# Side-chain swaps in a minibinder against the anti-CBASS protein Acb1

Target, Acb1 from an unclassified Caudoviricetes phage (possibly a single domain): MSKFTAALLSEDDCISGHITLCFCDAEKAGKFSTFAGKGVAHIVDVQYWERVDLTVLIVDCKLANERYEYYKSLGYTYDYEFIPHISLGKGDLTKENQHLKGDRIVVGSEYARIY

Starting binder, 77 residues: QQEPALSKAELDLLLQAMYDLNPPYLERNGPGAFERLAADDPELARLMQMVRDGTITPAQFDEFEEAMDEAIRRAEQ

Folding the sequences together gives this model.
């Protein structure tokens, strides 16, 4: 099944990854515009999500919230709560990454793609 | 302890992670590449249908990932 996704890339030297803004069936993809600007993501927590076996950085990011609402206003529906985050990878990596809590990183280079 | 099906949020996270692990295959073969692998792979097709139906459990998603990885490896040999 093909999926449409849009995301903000981390531009940090040490943290690679992205903040997903939408992820929906590609058949629902319509018109959109990506934003070329940058924002700051504040890392507020480091969590292990056991059911999916992922360690994530929970972020507070005004740009991500604004871009999520943009895609939502176009009908790229999100049937669950938007929790902006950056996935670090599979497994419980929380002990190794607790020092990231409180850090800020630059995000931007918004991209959209179909898988 | 019964293992419930993945929620929509959980499934989306796992699909995103799987697509991030296989970007070269997706880039070379384009949208729908995983579906085309399933065309001749009944085990992968059954697991993929559970993904579409939203009935797949975490353990079954592990099986799906393994089946997909093997199918990709075969296709790229």
């Amino acid at each position: 099944m093909s999926k449409f996704t849009a995301a903000l890339l981390s531009e940090d030297d040490c943290i690679s990854g992205h903040i997903t803004l939408c992820f929906c069936d590609a058949e629902k993809a319509g018109k959109f515009s990506t934003f070329a600007g940058k924002g700051v993501a504040h890392i507020v927590d480091v969590q292990y999500w056991e059911r999916v076996d992922l360690t994530v950085l929970i972020v507070d990011c005004k740009l991500a919230n604004e871009r999520y609402e943009y895609y939502k206003s176009l009908g790229y529906t999100y049937d669950y709560e938007f929790i902006p985050h950056i996935s670090l990878g599979k497994g419980d990596l929380t002990k190794e990454n607790q020092h990231l809590k409180g850090d800020r990183i630059v995000v931007g280079s918004e991209y959209a793609r179909i898988y | 302890q019964q293992e419930p099906a993945l929620s929509k949020a959980e499934l989306d996270l796992l699909l995103q992670a799987m697509y991030d692990l296989n970007p070269p295959y997706l880039e070379r073969n384009g949208p729908g590449a995983f579906e085309r692998l399933a065309a001749d792979d009944p085990e992968l097709a059954r697991l993929m249908q559970m993904v579409r139906d939203g009935t797949i459990t975490p353990a079954q998603f592990d099986e799906f990932e393994e089946a997909m990885d093997e199918a990709i490896r075969r296709a790229e040999q």

The site ran from target W49, R51, V52 and Y80, across strands bearing H18, T20, F23 and H85, to I114, Y115 and the N-terminal M1. Binder helix 1 supplied most of the contacts, while helices 2 and 3 met target M1. All structures and outcomes here were computed, and no affinity was measured.

## 1. L6->N + L15->I

Binder L6, in the opening loop, grazed target R51, and L15 in helix 1 rested on target F23. Predicted binding weakened relative to the running best, at this point the starting design.

N6 made no lasting contact, I15 stayed on target F23, and binder L13 picked up target V52. A β-branched isoleucine may have suited the helix less well, but neither swap was tested alone.

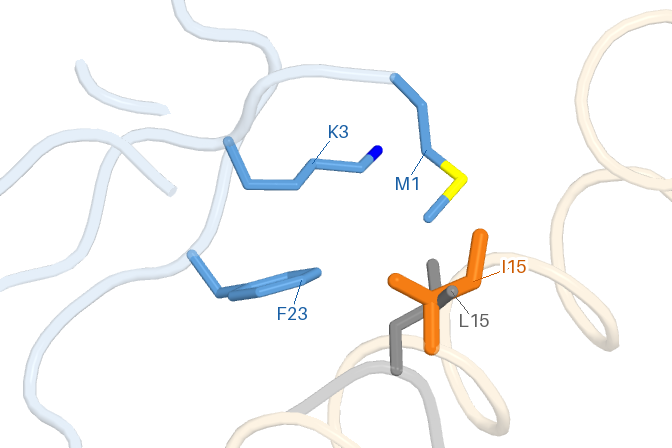
L15->I near target M1, K3 and F23, with the old side chain gray, the new one orange and target residues blue. Only one of the repeated predictions is pictured each time, with dashes for its possible hydrogen bonds; the description keeps to bonds found in a majority of the models.

## 2. E3->L + D20->Y

Binder E3, in the opening loop, brushed target R51, and D20 in helix 1 lay just within reach of target H18 and Y115. Against the running best, this mutant lost heavily on predicted affinity.

It could not be placed reliably on the target, so its contacts offered no explanation. Lost negative charge or the bulk of tyrosine could have contributed.

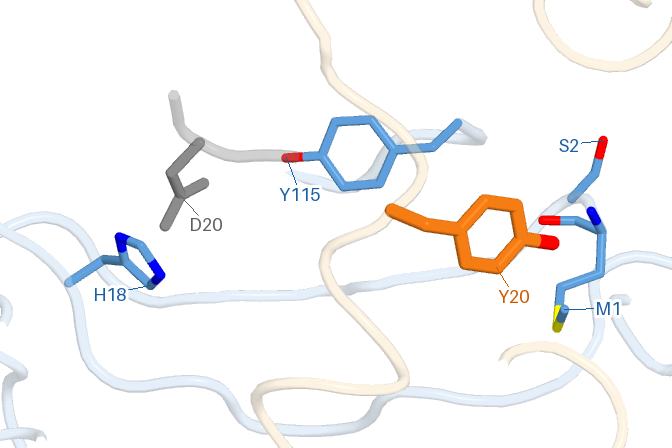
D20->Y near target M1, S2, H18 and Y115, with the mutant overlaid on the earlier design's pose.

## 3. D12->N

Binder D12 in helix 1 lay against target F23 and Y80 and hydrogen-bonded to Y80. After the swap, the modelled interface was plausibly less stable.

N12 kept the hydrogen bond and the F23 contact but no longer packed against Y80, and binder K8 was no longer close to target K3. Because asparagine nearly matches aspartate in size, the negative charge probably mattered, perhaps by offsetting those lysines.

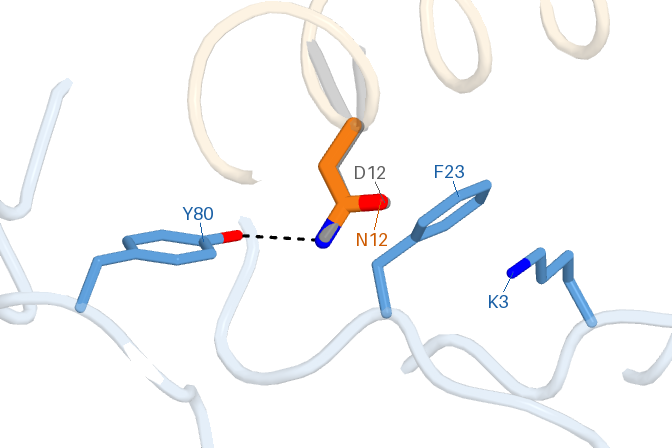
D12->N beside target K3, F23 and Y80.

## 4. A9->F + A17->E

Both alanines sat in binder helix 1, A9 against target Y80 and A17 at the edge of target L54. With these swaps, binding was predicted to improve, and the mutant became the running best.

F9 reached target W49 as well as Y80, while E17 lay against target L54 and hydrogen-bonded to S87. Both likely filled space that alanine had left open, although their shares of the gain were not separated.

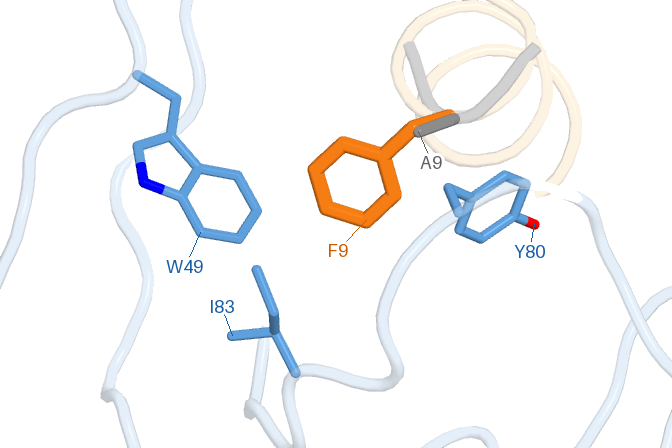
A9->F with target W49, Y80 and I83.

## 5. Q16->R + Y19->T

In binder helix 1, Q16 hydrogen-bonded to target T20 and packed against T20 and F23. Y19 covered target K3, F23 and Y115. The change had no net effect on predicted binding and was not kept.

R16 hydrogen-bonded to target H18, T20 and Y111, whereas T19 retained only Y115. The arginine's wider reach may have balanced the loss of the ring.

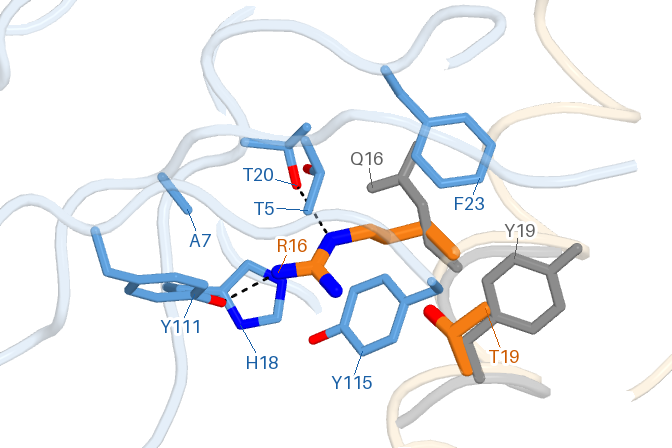
Q16->R + Y19->T among target T5, A7, H18, T20, F23, Y111 and Y115.

## 6. K8->L + E65->D

Binder K8 in helix 1 leaned on target Y80, near the like charge of target K3. E65 in helix 4 formed a salt bridge with target K90. Predicted binding was essentially unchanged, and the running best stood.

L8 kept the Y80 contact, the shorter D65 lost the bridge, and binder D20 gained a hydrogen bond to target H18. Relieved repulsion may have offset the lost bridge, or both may have mattered little.

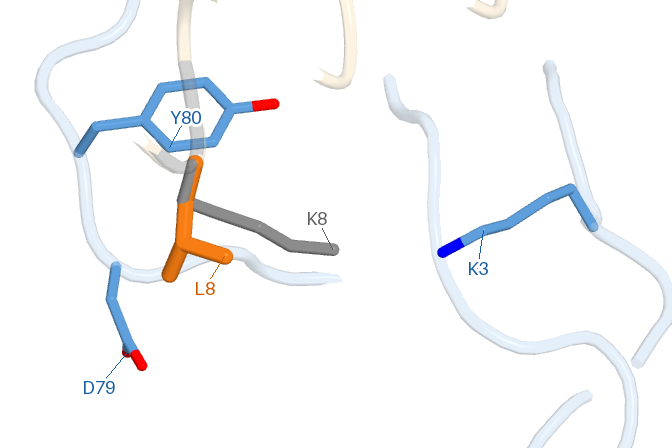
K8->L near target K3, D79 and Y80.

## 7. F9->D + E17->F + Y19->F + A67->Q

Binder F9 touched target W49 and Y80, E17 engaged target L54 and S87, and Y19 covered target K3, F23 and Y115. A67 in helix 4 had no stable contact. Against the running best, the mutant lost on predicted affinity.

D9 gave up target W49. F17 spread over target L54, S87, G89 and K90 but could not hydrogen-bond to S87. F19 kept the tyrosine's packing, Q67 stayed clear, and binder D20 engaged target H18. A carboxylate among aromatic rings was a plausible cost, though it was not isolated.

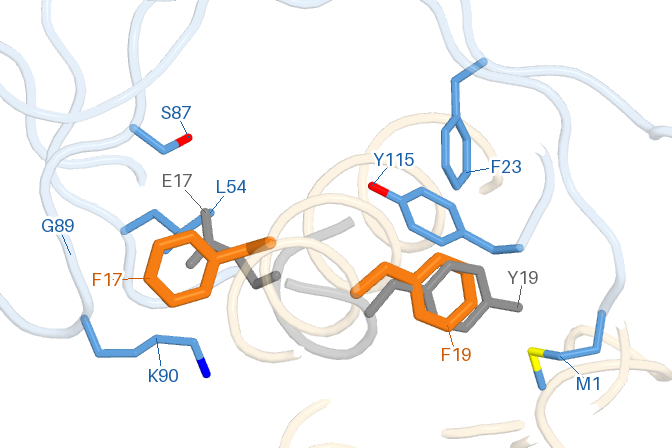
E17->F + Y19->F with target M1, F23, L54, S87, G89, K90 and Y115.

## 8. Q16->D + D20->H

Binder Q16 met target T20 and F23, and D20, a helical turn along, skimmed target H18 and Y115. The modelled interface was plausibly as stable as before, so neither swap was retained.

D16 hydrogen-bonded to target H18 and T20. H20 lay against target H18 and hydrogen-bonded to Y111, and binder E27 formed a salt bridge with target R113. This polar patch seemed to accept alternative hydrogen-bond networks.

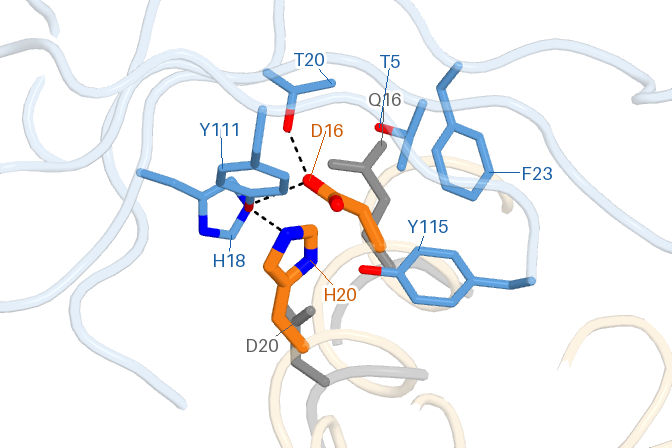
Q16->D + D20->H among target T5, H18, T20, F23, Y111 and Y115.

## 9. P23->E

Binder P23, late in helix 1, had no consistent target contact. With glutamate in its place, binding was predicted to improve, and this mutant became the running best.

E23 packed against target R113, and binder D20 gained a hydrogen bond to target H18. An acid beside the arginine probably helped, and removing proline may also have eased the helix backbone.

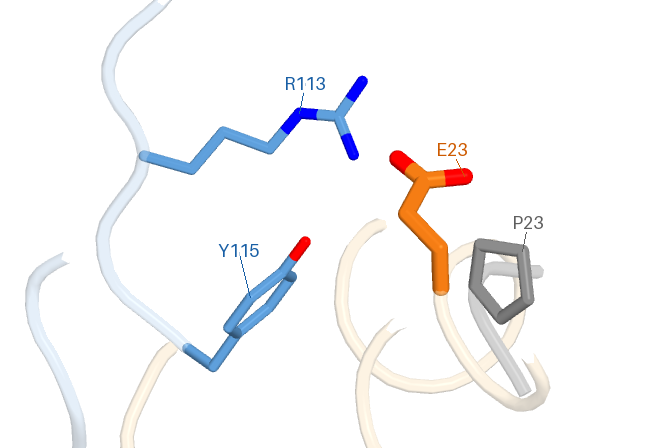
P23->E beside target R113 and Y115.

## 10. E10->R + G32->E

Binder E10 in helix 1 packed against target R51 and V52 and formed a salt bridge with R51. Loop residue G32 grazed target S2 and Y115. The predicted result was a severe impairment of binding.

R10 kept the packing but set a positive charge beside target R51, which lost its hydrogen bonds to the backbone of binder P4 and A5 and its contact with binder P58. E32 only skimmed target S2. Repulsion probably disrupted the cluster around R51, though replacing the flexible glycine may have added to the cost.

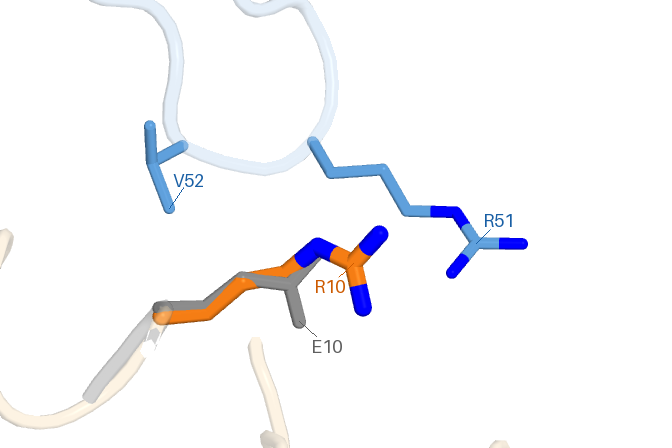
E10->R beside target R51 and V52.

## 11. E10->A

Only binder E10, the salt-bridge partner of target R51 and a neighbour of V52, was changed. Predicted binding weakened relative to the running best.

A10 lost target R51 and scarcely reached V52. This lone swap showed that the glutamate itself contributed, likely through both charge and packing.

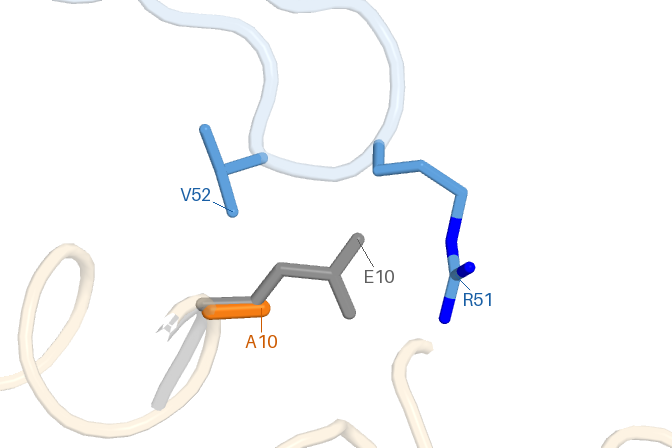
E10->A with target R51 and V52.

## 12. V51->A

Binder V51 in helix 3 touched target M1. The mutant tied with the running best on predicted affinity and was not adopted.

A51 fell short of target M1, and binder F64 also lost contact with it. This packing at the target's terminus apparently contributed little.

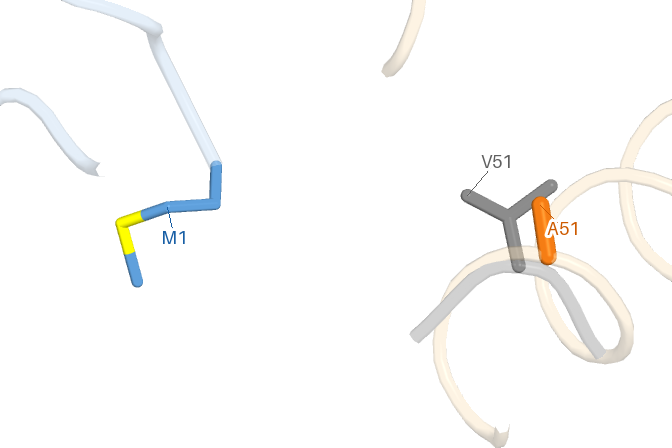
V51->A near target M1.

## 13. A5->I + S7->A + L26->K + F64->L

In the binder's opening loop, the A5 backbone hydrogen-bonded to target R51 and S7 brushed it. L26 in helix 1 rested on target Y115, and F64 in helix 4 on target M1. The modelled interface was plausibly less stable after these swaps.

I5 and A7 behaved like their predecessors, while L64 left target M1. K26 kept target Y115 and hydrogen-bonded to the I114 backbone, but binder P31 lost I114. Binder D20 traded target H18 for a salt bridge with R113. These mixed changes pointed to no single cause.

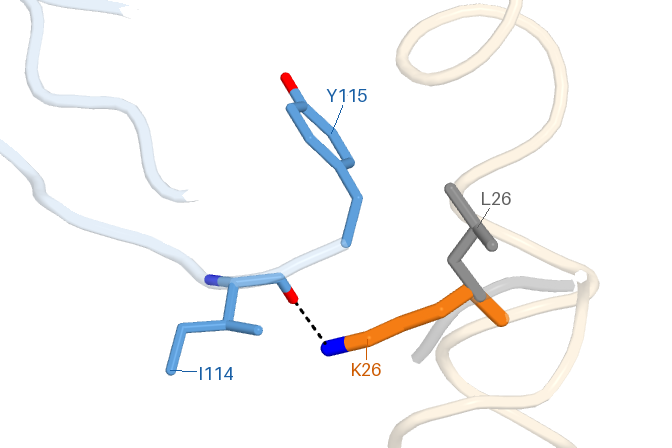
L26->K beside target I114 and Y115.

## 14. D12->V + D20->Q + L26->W + E35->N

Binder D12 engaged target F23 and Y80, D20 hydrogen-bonded to target H18, and L26 touched target Y115. E35 in helix 2 hydrogen-bonded to the backbone of target M1 and S2. With all four swaps, binding was predicted to weaken sharply.

V12 lost target Y80. Q20 kept target H18, N35 still bonded to target M1 and S2, and W26 spread across target R113, I114 and Y115. Binder K8 left target K3 for a salt bridge with D79. Losing D12 was a likely contributor, given the earlier D12->N result, and the removal of two further acids may have compounded it.

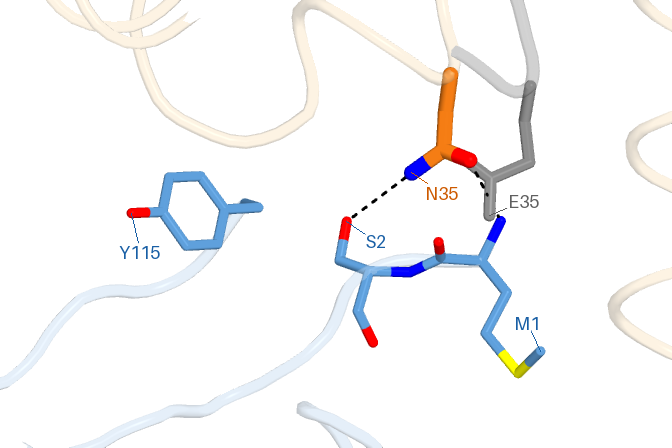
E35->N near target M1, S2 and Y115.

## 15. L13->M

Binder L13 in helix 1 lay against target W49 and H85. The swap had no net effect on predicted binding, and leucine was retained.

M13 touched the same residues, suggesting that either medium-sized hydrophobic side chain could fill this space.

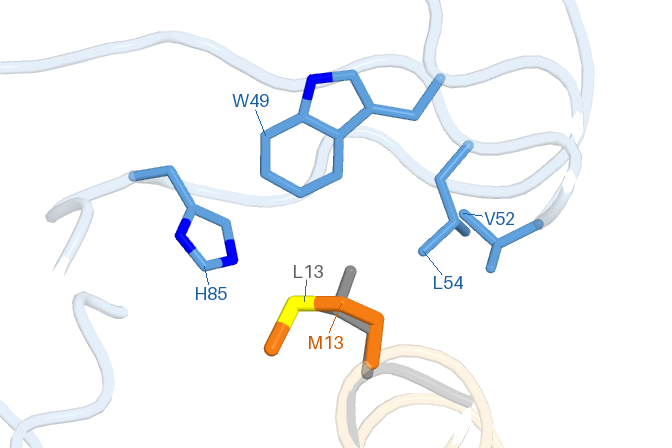
L13->M among target W49, V52, L54 and H85.

## 16. F9->W + Q16->D + E27->M + A67->V

Binder F9 touched target W49 and Y80, and Q16 met target T20 and F23. Neither E27 in helix 1 nor A67 in helix 4 held a steady contact. Predicted binding improved, making this mutant the running best.

W9 kept both aromatic partners. D16 added a hydrogen bond to target H18, while binder D20 switched from bonding with H18 to packing against it. M27 lay across target R113 and Y115, and V67 stayed clear. The larger ring and the methionine may have buried more surface, but no swap could be credited alone.

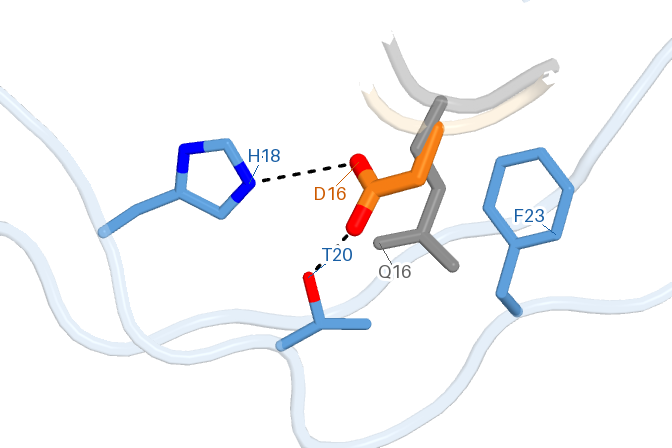
Q16->D with target H18, T20 and F23.

## 17. L14->F + V51->H

Binder L14 in helix 1 rested on target V52, and V51 in helix 3 on target M1. Against the running best, the mutant lost on predicted affinity.

F14 left target V52 and only brushed K90, while H51 stayed on M1. Binder D16, D20 and E23 lost packing against target T20, H18 and Y115, respectively, although other helix 1 residues gained contacts. The bulkier phenylalanine may have shifted the helix, but a cost from the histidine was not excluded.

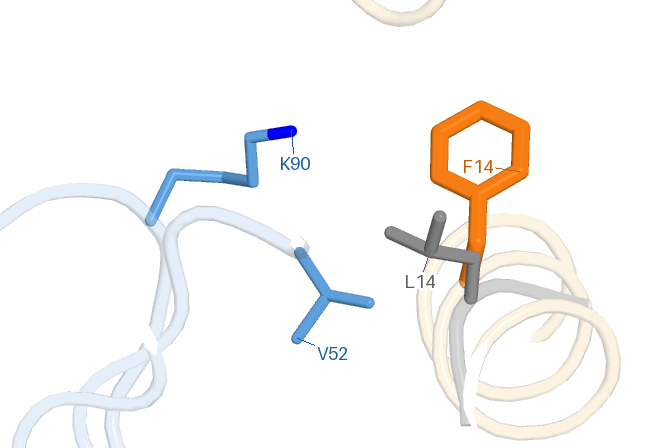
L14->F near target V52 and K90.

## The best design and what the predictions favor

Best design overall, from mutant 16: QQEPALSKWELDLLLDEMYDLNEPYLMRNGPGAFERLAADDPELARLMQMVRDGTITPAQFDEFEEVMDEAIRRAEQ

It carried A9->W + Q16->D + A17->E + P23->E + E27->M + A67->V. Its predicted binding was far better than that of the start, and its interface, now including a salt bridge from binder E23 to target R113, was modelled with confidence.

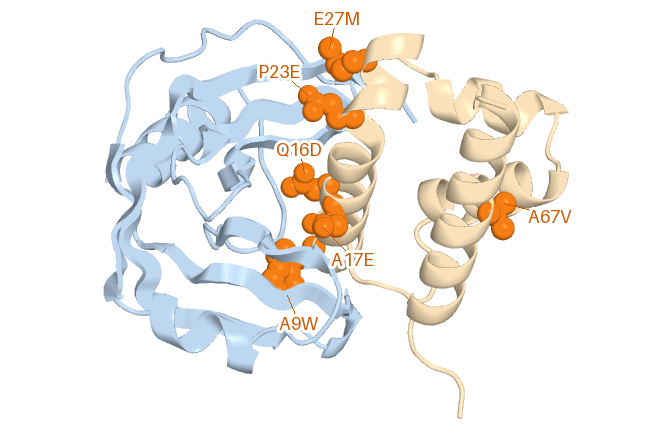
The final complex, with the target pale blue, the binder pale orange and side chains that differ from the start as orange spheres.

The predictions favored an interface carried by binder helix 1, with well-placed acids. Single swaps supported glutamate at 10 for target R51, aspartate at 12 beside target Y80, and glutamate at 23 for target R113. Combined swaps suggested a large aromatic at 9 against target W49 and Y80, glutamate at 17 for target L54 and S87, and methionine at 27 over target R113 and Y115.

Binder position 13 accepted leucine or methionine, position 16 accepted varied hydrogen-bonding partners for target T20, and position 51 tolerated alanine. Leucine remained the safer choice at 14 and 15. The clearest changes to avoid were neutralizing binder position 10 or 12 and placing a positive charge opposite target R51. Less certainly, the predictions also disfavored an acid at 9 and aromatic bulk at 14 or 20.